Designing a minibinder against a Knr4/Smi1-like protein

The target was the Knr4/Smi1-like domain-containing protein from Paenibacillus sp. DMB5.

Target sequence: MLTDSIISNVLKNISEKTSTDQQISKYLSTKSYRQEKIAFNDPLEITDLEKFFRFFSKESKLVLPQDYLDFLLIHNGGILYSHPEYGGGLELLSLQRIEELYAIYKEFLPVGWYPIAVEEGTEFLFIDSNLCNSASRASNYLFWASIEDINDAPTNLNSNFELWLDRYFASQGNRFWEWMKYPVEYYYR

Starting binder: MSDEYLDRVLEIFKEIIELRRKINKLYESGSDDDEEEIQRLQEEVDELYDEAQEIYEEDYEEELEAA

Backbone model:
Amino acid sequence: MLTDSIISNVLKNISEKTSTDQQISKYLSTKSYRQEKIAFNDPLEITDLEKFFRFFSKESKLVLPQDYLDFLLIHNGGILYSHPEYGGGLELLSLQRIEELYAIYKEFLPVGWYPIAVEEGTEFLFIDSNLCNSASRASNYLFWASIEDINDAPTNLNSNFELWLDRYFASQGNRFWEWMKYPVEYYYR
Amino acid sequence: MSDEYLDRVLEIFKEIIELRRKINKLYESGSDDDEEEIQRLQEEVDELYDEAQEIYEEDYEEELEAA
Repeated sequence: MLTDSIISNVLKNISEKTSTDQQISKYLSTKSYRQEKIAFNDPLEITDLEKFFRFFSKESKLVLPQDYLDFLLIHNGGILYSHPEYGGGLELLSLQRIEELYAIYKEFLPVGWYPIAVEEGTEFLFIDSNLCNSASRASNYLFWASIEDINDAPTNLNSNFELWLDRYFASQGNRFWEWMKYPVEYYYR
Repeated sequence: MSDEYLDRVLEIFKEIIELRRKINKLYESGSDDDEEEIQRLQEEVDELYDEAQEIYEEDYEEELEAA
């Protein structure tokens, strides 16, 4: 009997729902759905990690949490829930893509933050290295923000990567963290 | 970060990766007998993460002295 890590179970479950053509049914209602692309990259190589650490040794002391590294060792990034014709979806950044985006936005980022995903080129999933606990996978280190909002109102996801990814798949690629962002009366104002 | 501290961190993470690969292979085999070995390897990974954290803290203290 396989005793799975959370990340392994998450990836196994989504693989079972994804066709050989890298498509998954995203249900829009009980009777309608749309096919969307989920495609993962190849595993991280040692040379990718060496390059990442050498780049960031000169910039900021960034932490790779255990659960996120576990994911990278299976897939160094990917694209989730992309429309087959119009693109979009959420890009899980490879380490190289993290370096590229960090270099573009670094003057706007809080110390110790780096992006690990982007949606529509404007909304980012960030790791806050200051909240990463080396002794525990249970650290809540993820934030969601645009560059415009990052210093005013970033959304604390109260999650680590592997649990966020599980919930992201459970919500079929929806921003589930926004479902509880405001009290009920806000939506009727 | 100095090259010395960076090299130490890189060696730690290379070891972490090797251990994670061993753990992943044990999960793929699916043997119930492997649960104790997986736990032992995971404890070793946790210790290596702690070592990396100590190196980051040493480097930070040296940066403060240089400022």

Nothing here was measured in a lab: every structure and binding outcome is a computational prediction.

Round 1. The binder received E35→A and Y49→Q in its second helix. E35 had no lasting target contact, while Y49 lay against target Q66 and S134. The pair was predicted to be damaging. Q49 kept Q66 but not S134, and binder D46 and D50 lost their hydrogen bonds to those residues. Glutamine probably covered this patch less well than the ring, though the mutations were not separated.

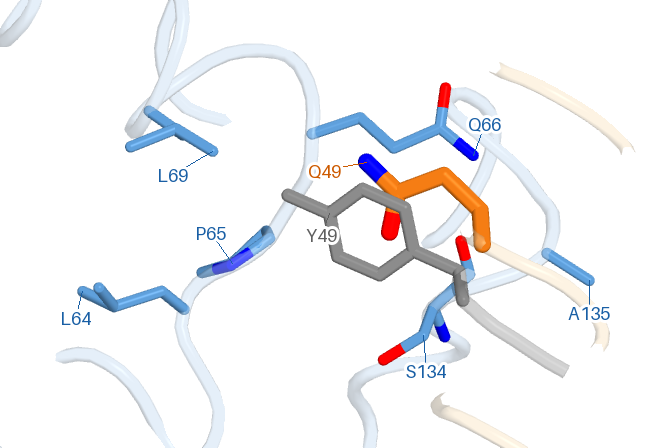
Y49→Q near target Q66 and S134, with the old side chain gray, the new one orange and target residues blue. These views use one predicted model apiece and draw its polar contacts as dashes; the text follows the consensus of the predictions, so the two can differ.

Round 2. Next came K14→L, Y27→S and E28→A in the first helix, with Y56→R in the second. K14 had touched target I46 and formed a salt bridge with target E50, Y27 had covered target L2 through S5, Y56 had grazed target F53 and L62, and E28 had no partner. The prediction was that this set was damaging. The binder shifted, L14 only brushed I46, and S27 lost contact. R56 reached target F53 and the L62 backbone, but that apparently did not offset the losses.

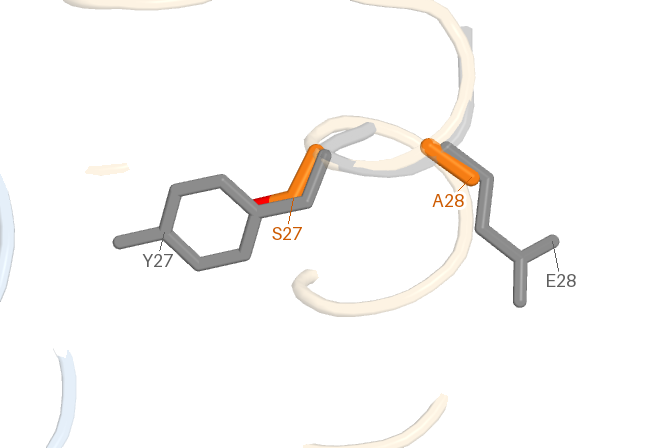
Y27→S and E28→A, with the old binder laid onto the new pose and no target residue close enough to draw.

Round 3. This variant combined F13→G, I17→V, Y27→L and Y49→L. Binder F13 had rested on target L49, F53 and L69, and I17 on target I46 and L73, while the tyrosines held the patches described above. It was predicted to be severely damaging, and no reliable binding arrangement emerged. Shrinking neighboring hydrophobic side chains probably hollowed out the interface, and glycine also tends to destabilize helices.

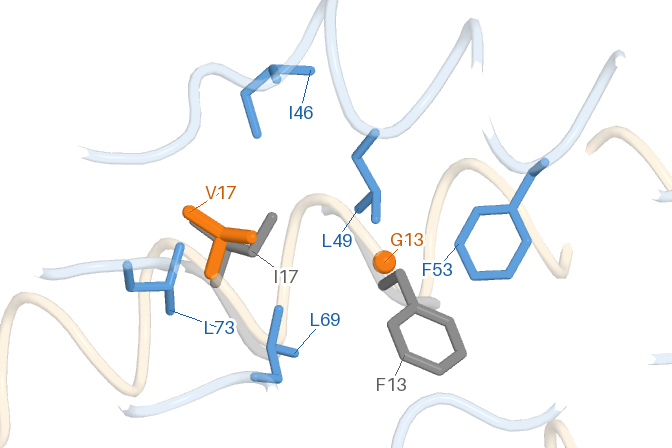
I17→V and F13→G laid onto the earlier pose, near target I46, L49, F53, L69 and L73.

Round 4. M1→Y changed the binder's first residue, a loop position that touched target S57 and shared a backbone hydrogen bond with it. The mutation was predicted to be highly damaging. Y1 kept that bond and added contacts with target F56, S60, K61 and L62, but the binder lost D7's salt bridge to target R54 and D50's bond to target S134. Accommodating the ring may have disturbed the fit elsewhere.

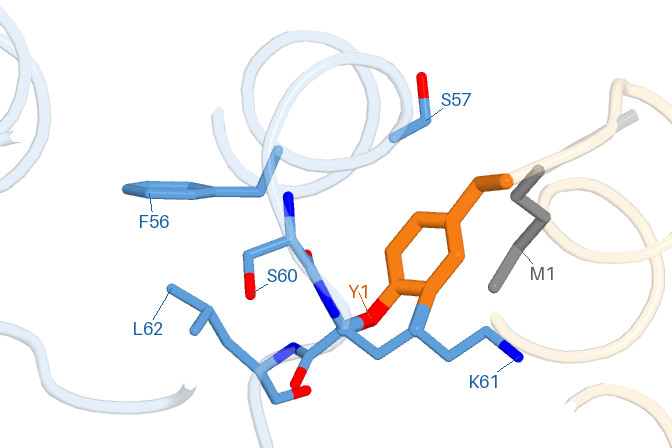
M1→Y beside target F56, S57, S60, K61 and L62.

Round 5. The mutations were K14→I, I17→P, R21→K and D32→H. Binder K14 and I17 had shared target I46, with K14 also pairing with E50; R21 had skimmed target L44, and D32 had no steady partner. Together they were predicted to be very damaging, leaving the binder's placement uncertain. Proline is the leading suspect because it interrupts a helix's backbone hydrogen bonds, although the salt bridge was removed too.

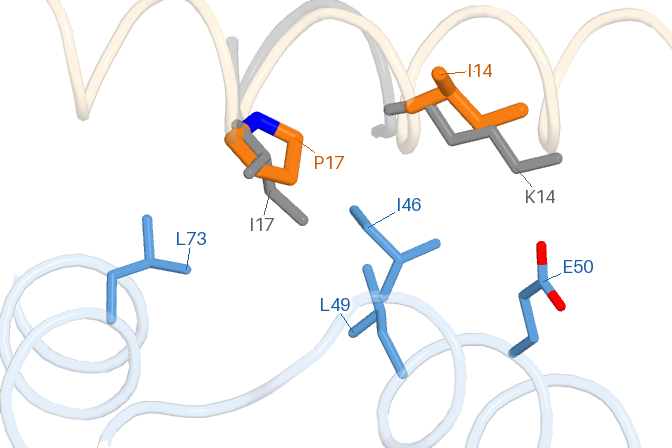
K14→I and I17→P laid onto the earlier pose, near target I46, L49, E50 and L73.

Round 6. D7→E, F13→L, D32→H and E63→L went in together. Binder D7 had paired with target R54 and F13 had occupied the hydrophobic patch, whereas D32 and E63 were uninvolved. A strongly damaging effect was predicted, with no dependable model of the complex. Leucine may be a poor substitute for the broad ring at 13, but the other mutations cloud that reading.

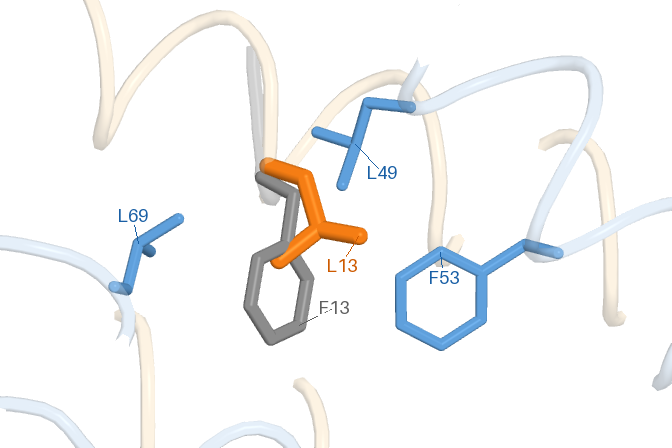
F13→L near target L49, F53 and L69.

Round 7. Y49→M alone replaced the binder ring lying against target Q66 and S134. This was predicted to be severely damaging, and the binder had no well-defined position. Since glutamine and leucine had also appeared here in poorer designs, the site probably needs tyrosine's flat ring, its hydroxyl, or both.

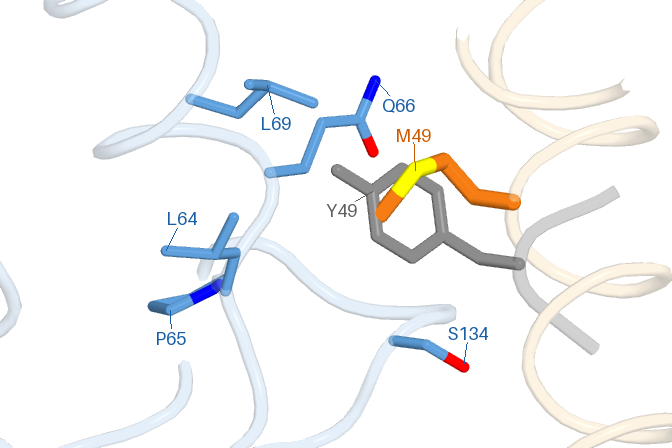
Y49→M near target L64, P65, Q66, L69 and S134.

Round 8. F13→A was paired with D32→N. Of the original binder residues, only F13 had held the target, at L49, F53 and L69. The pair came out as heavily damaging in the prediction, with no trustworthy bound structure. Alanine would leave much of that hydrophobic surface uncovered, making it the likelier cause.

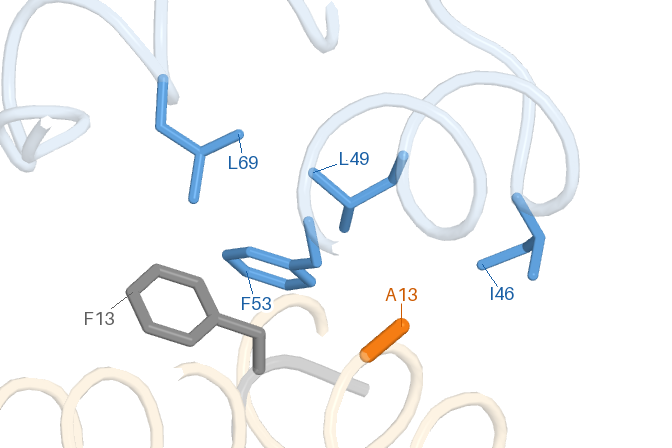
F13→A near target I46, L49, F53 and L69.

Round 9. V9→K changed a first-helix residue that had no consistent target contact. It was predicted to be advantageous and became the running best. K9 lay against target F53, probably because lysine's long hydrocarbon stem could reach where valine could not. Binder Q53 gained a hydrogen bond to the target S134 backbone, and binder Y56 met target V63. The gain came despite losing D7's salt bridge and Q42's bond to target Q66.

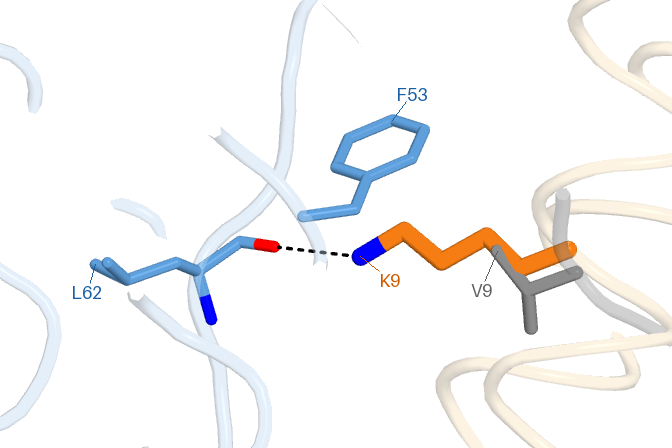
V9→K beside target F53 and L62.

Round 10. On the K9 design, Y60→F removed the hydroxyl from a second-helix residue with no regular target partner. This was predicted to be tolerated, with essentially no change. F60 touched target K61, but that contact apparently added little, and the running best kept its tyrosine.

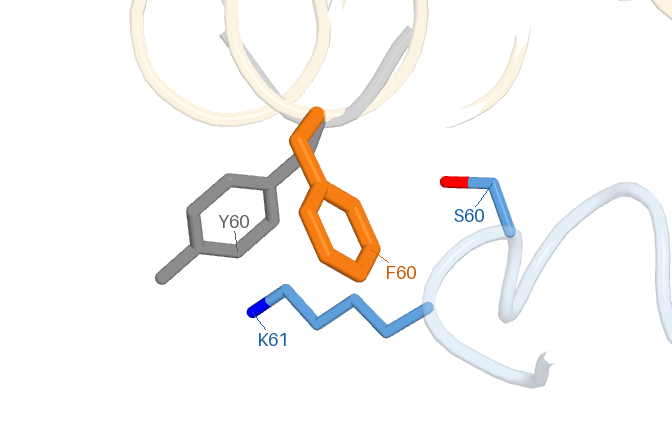
Y60→F near target S60 and K61.

Round 11. The next set was K9→R, F13→D, E35→H and E63→W. Binder K9 and F13 had both leaned on target F53, with F13 also on L49 and L69; E35 had brushed target M1 and L2, and E63 was free. The set was predicted to be very damaging and gave no convincing complex. Burying aspartate's charge among hydrophobic residues was probably costly, so this says little about arginine at 9.

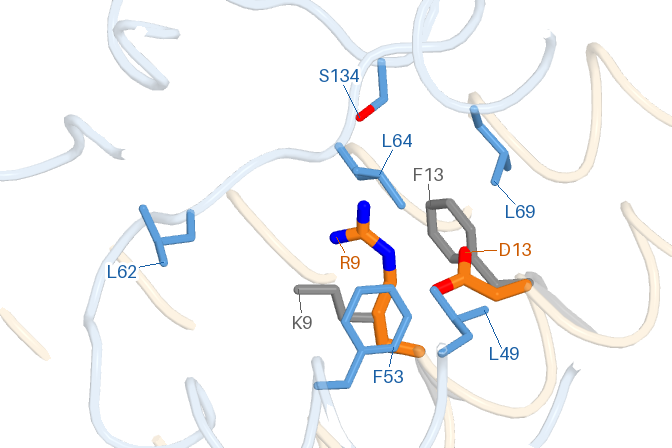
F13→D and K9→R laid onto the earlier pose, near target L49, F53, L62 and L69.

Round 12. L6→H and Y56→V altered both helices. Binder L6 had sat against target F53 and R54, and Y56 against target V63 and S134. The predicted effect was strongly damaging. H6 touched target F53 and S57, V56 touched target K61 instead, and binder Y27 and Q53 lost hydrogen bonds to the target backbone. Polar histidine may suit the F53 surface less than leucine, though valine could share the blame.

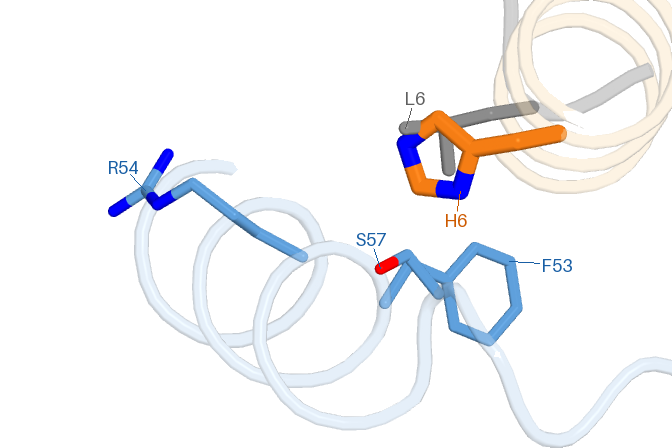
L6→H beside target F53, R54 and S57.

Round 13. K9→W and E35→F put aromatic rings where the binder had touched target F53 and grazed target M1 and L2, respectively. They were predicted to be highly damaging. W9 still met F53 and F35 met the target's M1, but binder Q53 lost its bond to target S134 and Y56 left target V63. These were the contacts that had arrived with K9, so the added bulk may have undone that fit.

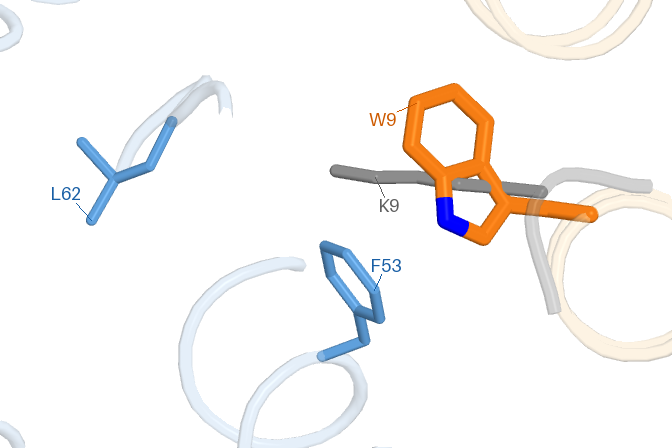
K9→W beside target F53 and L62.

Round 14. This round brought Y5→K, Y27→R, Q53→F and Y56→H. Binder Y5 had been unengaged, Y27 had touched target T3 and D4, Q53 had bonded to target S134, and Y56 had contacted target V63 and S134. The combination was predicted to be tolerated, leaving the running best unchanged. R27 lay along target D4 and S5, the new phenylalanine met target N133 and S134, and H56 met target K61 and V63. Gains and losses may have cancelled.

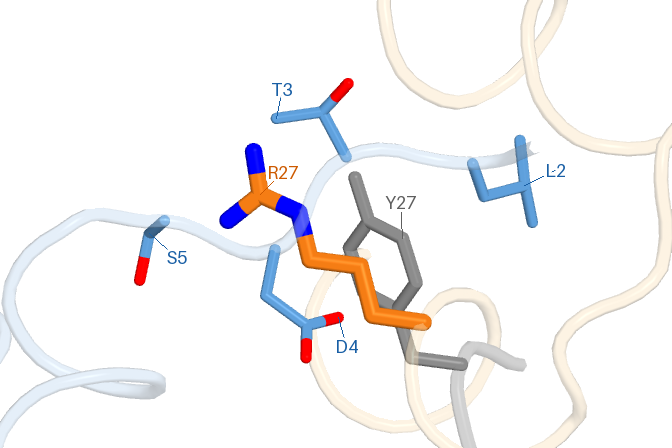
Y27→R beside target L2, T3, D4 and S5.

Round 15. The binder took M1→L, E18→K, R21→K and E35→V. Its M1 and E18 had no persistent contacts, R21 had hydrogen-bonded to the target L44 backbone, and E35 had skimmed the target's N-terminus. A damaging result was predicted. V35 settled against target L2, but K21 made no contact and binder Q53 lost its bond to target S134. The missing hydrogen bonds may have outweighed the new hydrophobic contact.

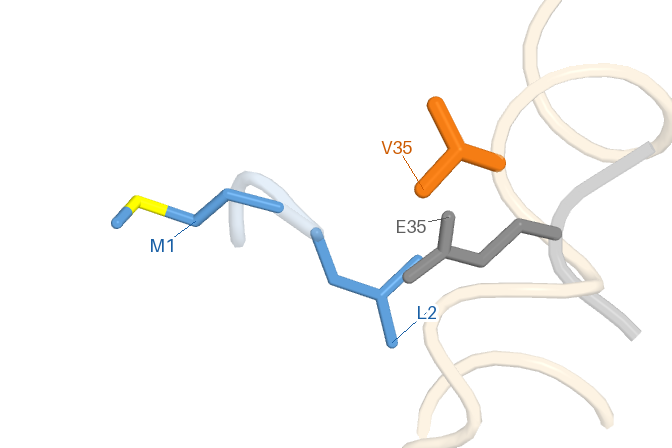
E35→V near target M1 and L2.

Round 16. M1→Q accompanied Y56→F. Binder M1 had been free, while Y56 had rested on target V63 and S134. These mutations were predicted to be damaging. Q1 remained free, F56 touched target F53 instead, and binder Y27 and Q53 lost their bonds to the target backbone. Position 56 may prefer a side chain that can hydrogen-bond, though this pair does not prove it.

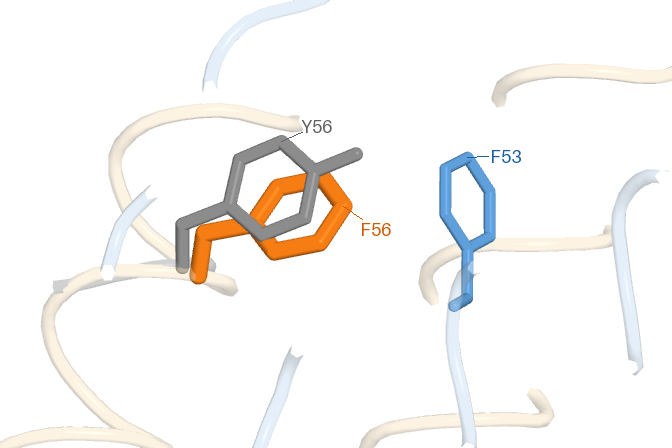
Y56→F near target F53, with the old binder laid onto the new pose.

Round 17. D7→E and E63→R changed binder residues that had no steady target contact in the running best. The prediction found them advantageous, and both were carried forward with K9. E7 restored the salt bridge to target R54, plausibly through glutamate's longer reach, while R63 only grazed target S60 and K61. Neither was tested alone. D7→E had also appeared in round 6, where its companions probably masked any benefit.

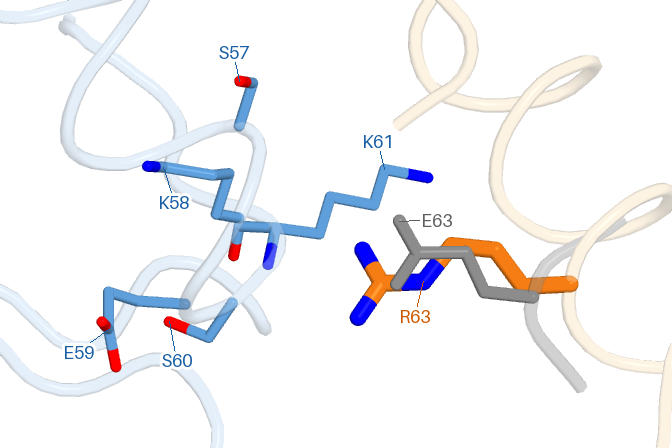
E63→R near the target loop from S57 to K61.

Round 18. L10→I, F13→Y, Q53→F and Y56→N were applied together. Binder L10 had touched target E50 and F53, and F13 target F53 and L69. Q53 had bonded to target S134, while Y56 had touched target V63 and S134 and bonded to the L64 backbone. The set was predicted to be advantageous and became the running best. I10 lay against target F53 and R54, and Y13 kept a ring on F53 while hydrogen-bonding to the target L64 backbone. The binder's new F53 covered target V63 and C132 through S134, and N56 bonded to the backbone of target S60, K61 and L62. Pairing exposed loop backbone while retaining hydrophobic cover likely helped, but no mutation can be credited alone.

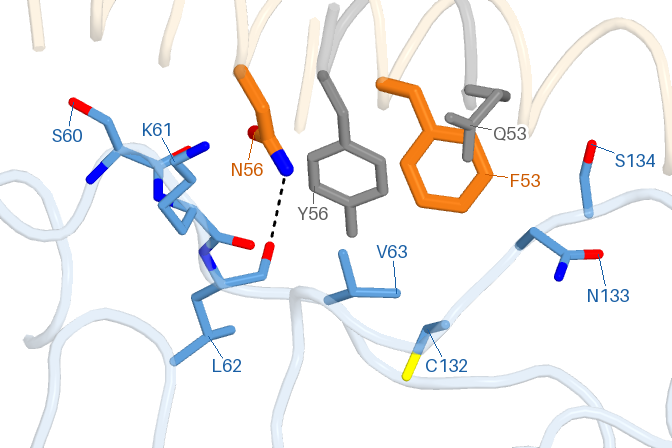
Y56→N and Q53→F beside target S60 through V63 and C132 through S134.

The best design overall came from round 18 and carried D7→E, V9→K, L10→I, F13→Y, Q53→F, Y56→N and E63→R. It had a confidently modelled interface and was predicted to be far better than the start.

Final binder: MSDEYLERKIEIYKEIIELRRKINKLYESGSDDDEEEIQRLQEEVDELYDEAFEINEEDYEERLEAA

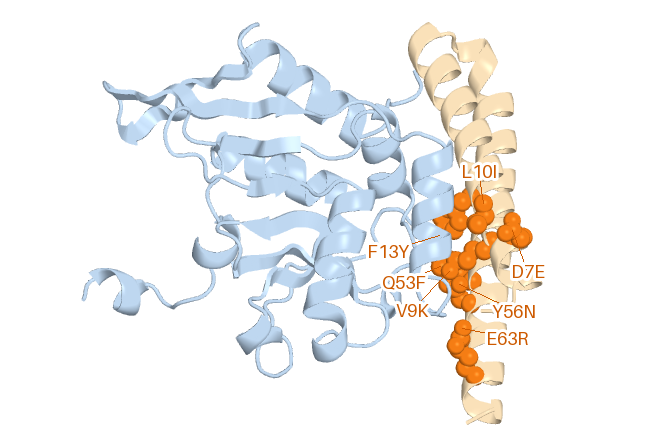
The final complex, with the target pale blue, the binder pale orange and side chains that differ from the start as orange spheres.

The predictions favor a first helix that covers the target's hydrophobic surface around I46, L49, F53, L69 and L73, using aliphatic side chains at binder positions 6, 10 and 17 and an aromatic ring at 13. Lysine at 9 was the only gain traced to a single mutation, and in the final model it and Y13 also hydrogen-bonded to target loop backbone. Along the edges, binder E7, K14 and R20 paired with target R54, E50 and D70, while Y27 covered the target's N-terminus.

On the second helix, the predictions favor keeping tyrosine at 49 against target Q66 and S134. With less certainty, they support phenylalanine at 53 against the target's C132 to S134 loop and a small hydrogen-bonding residue at 56 facing target S60 to L62. They argue against replacing Y49, putting tyrosine at position 1, and using a small, aliphatic or charged residue at 13. Histidine at 6, tryptophan at 9 and proline at 17 also look best avoided, although each was seen only alongside other mutations.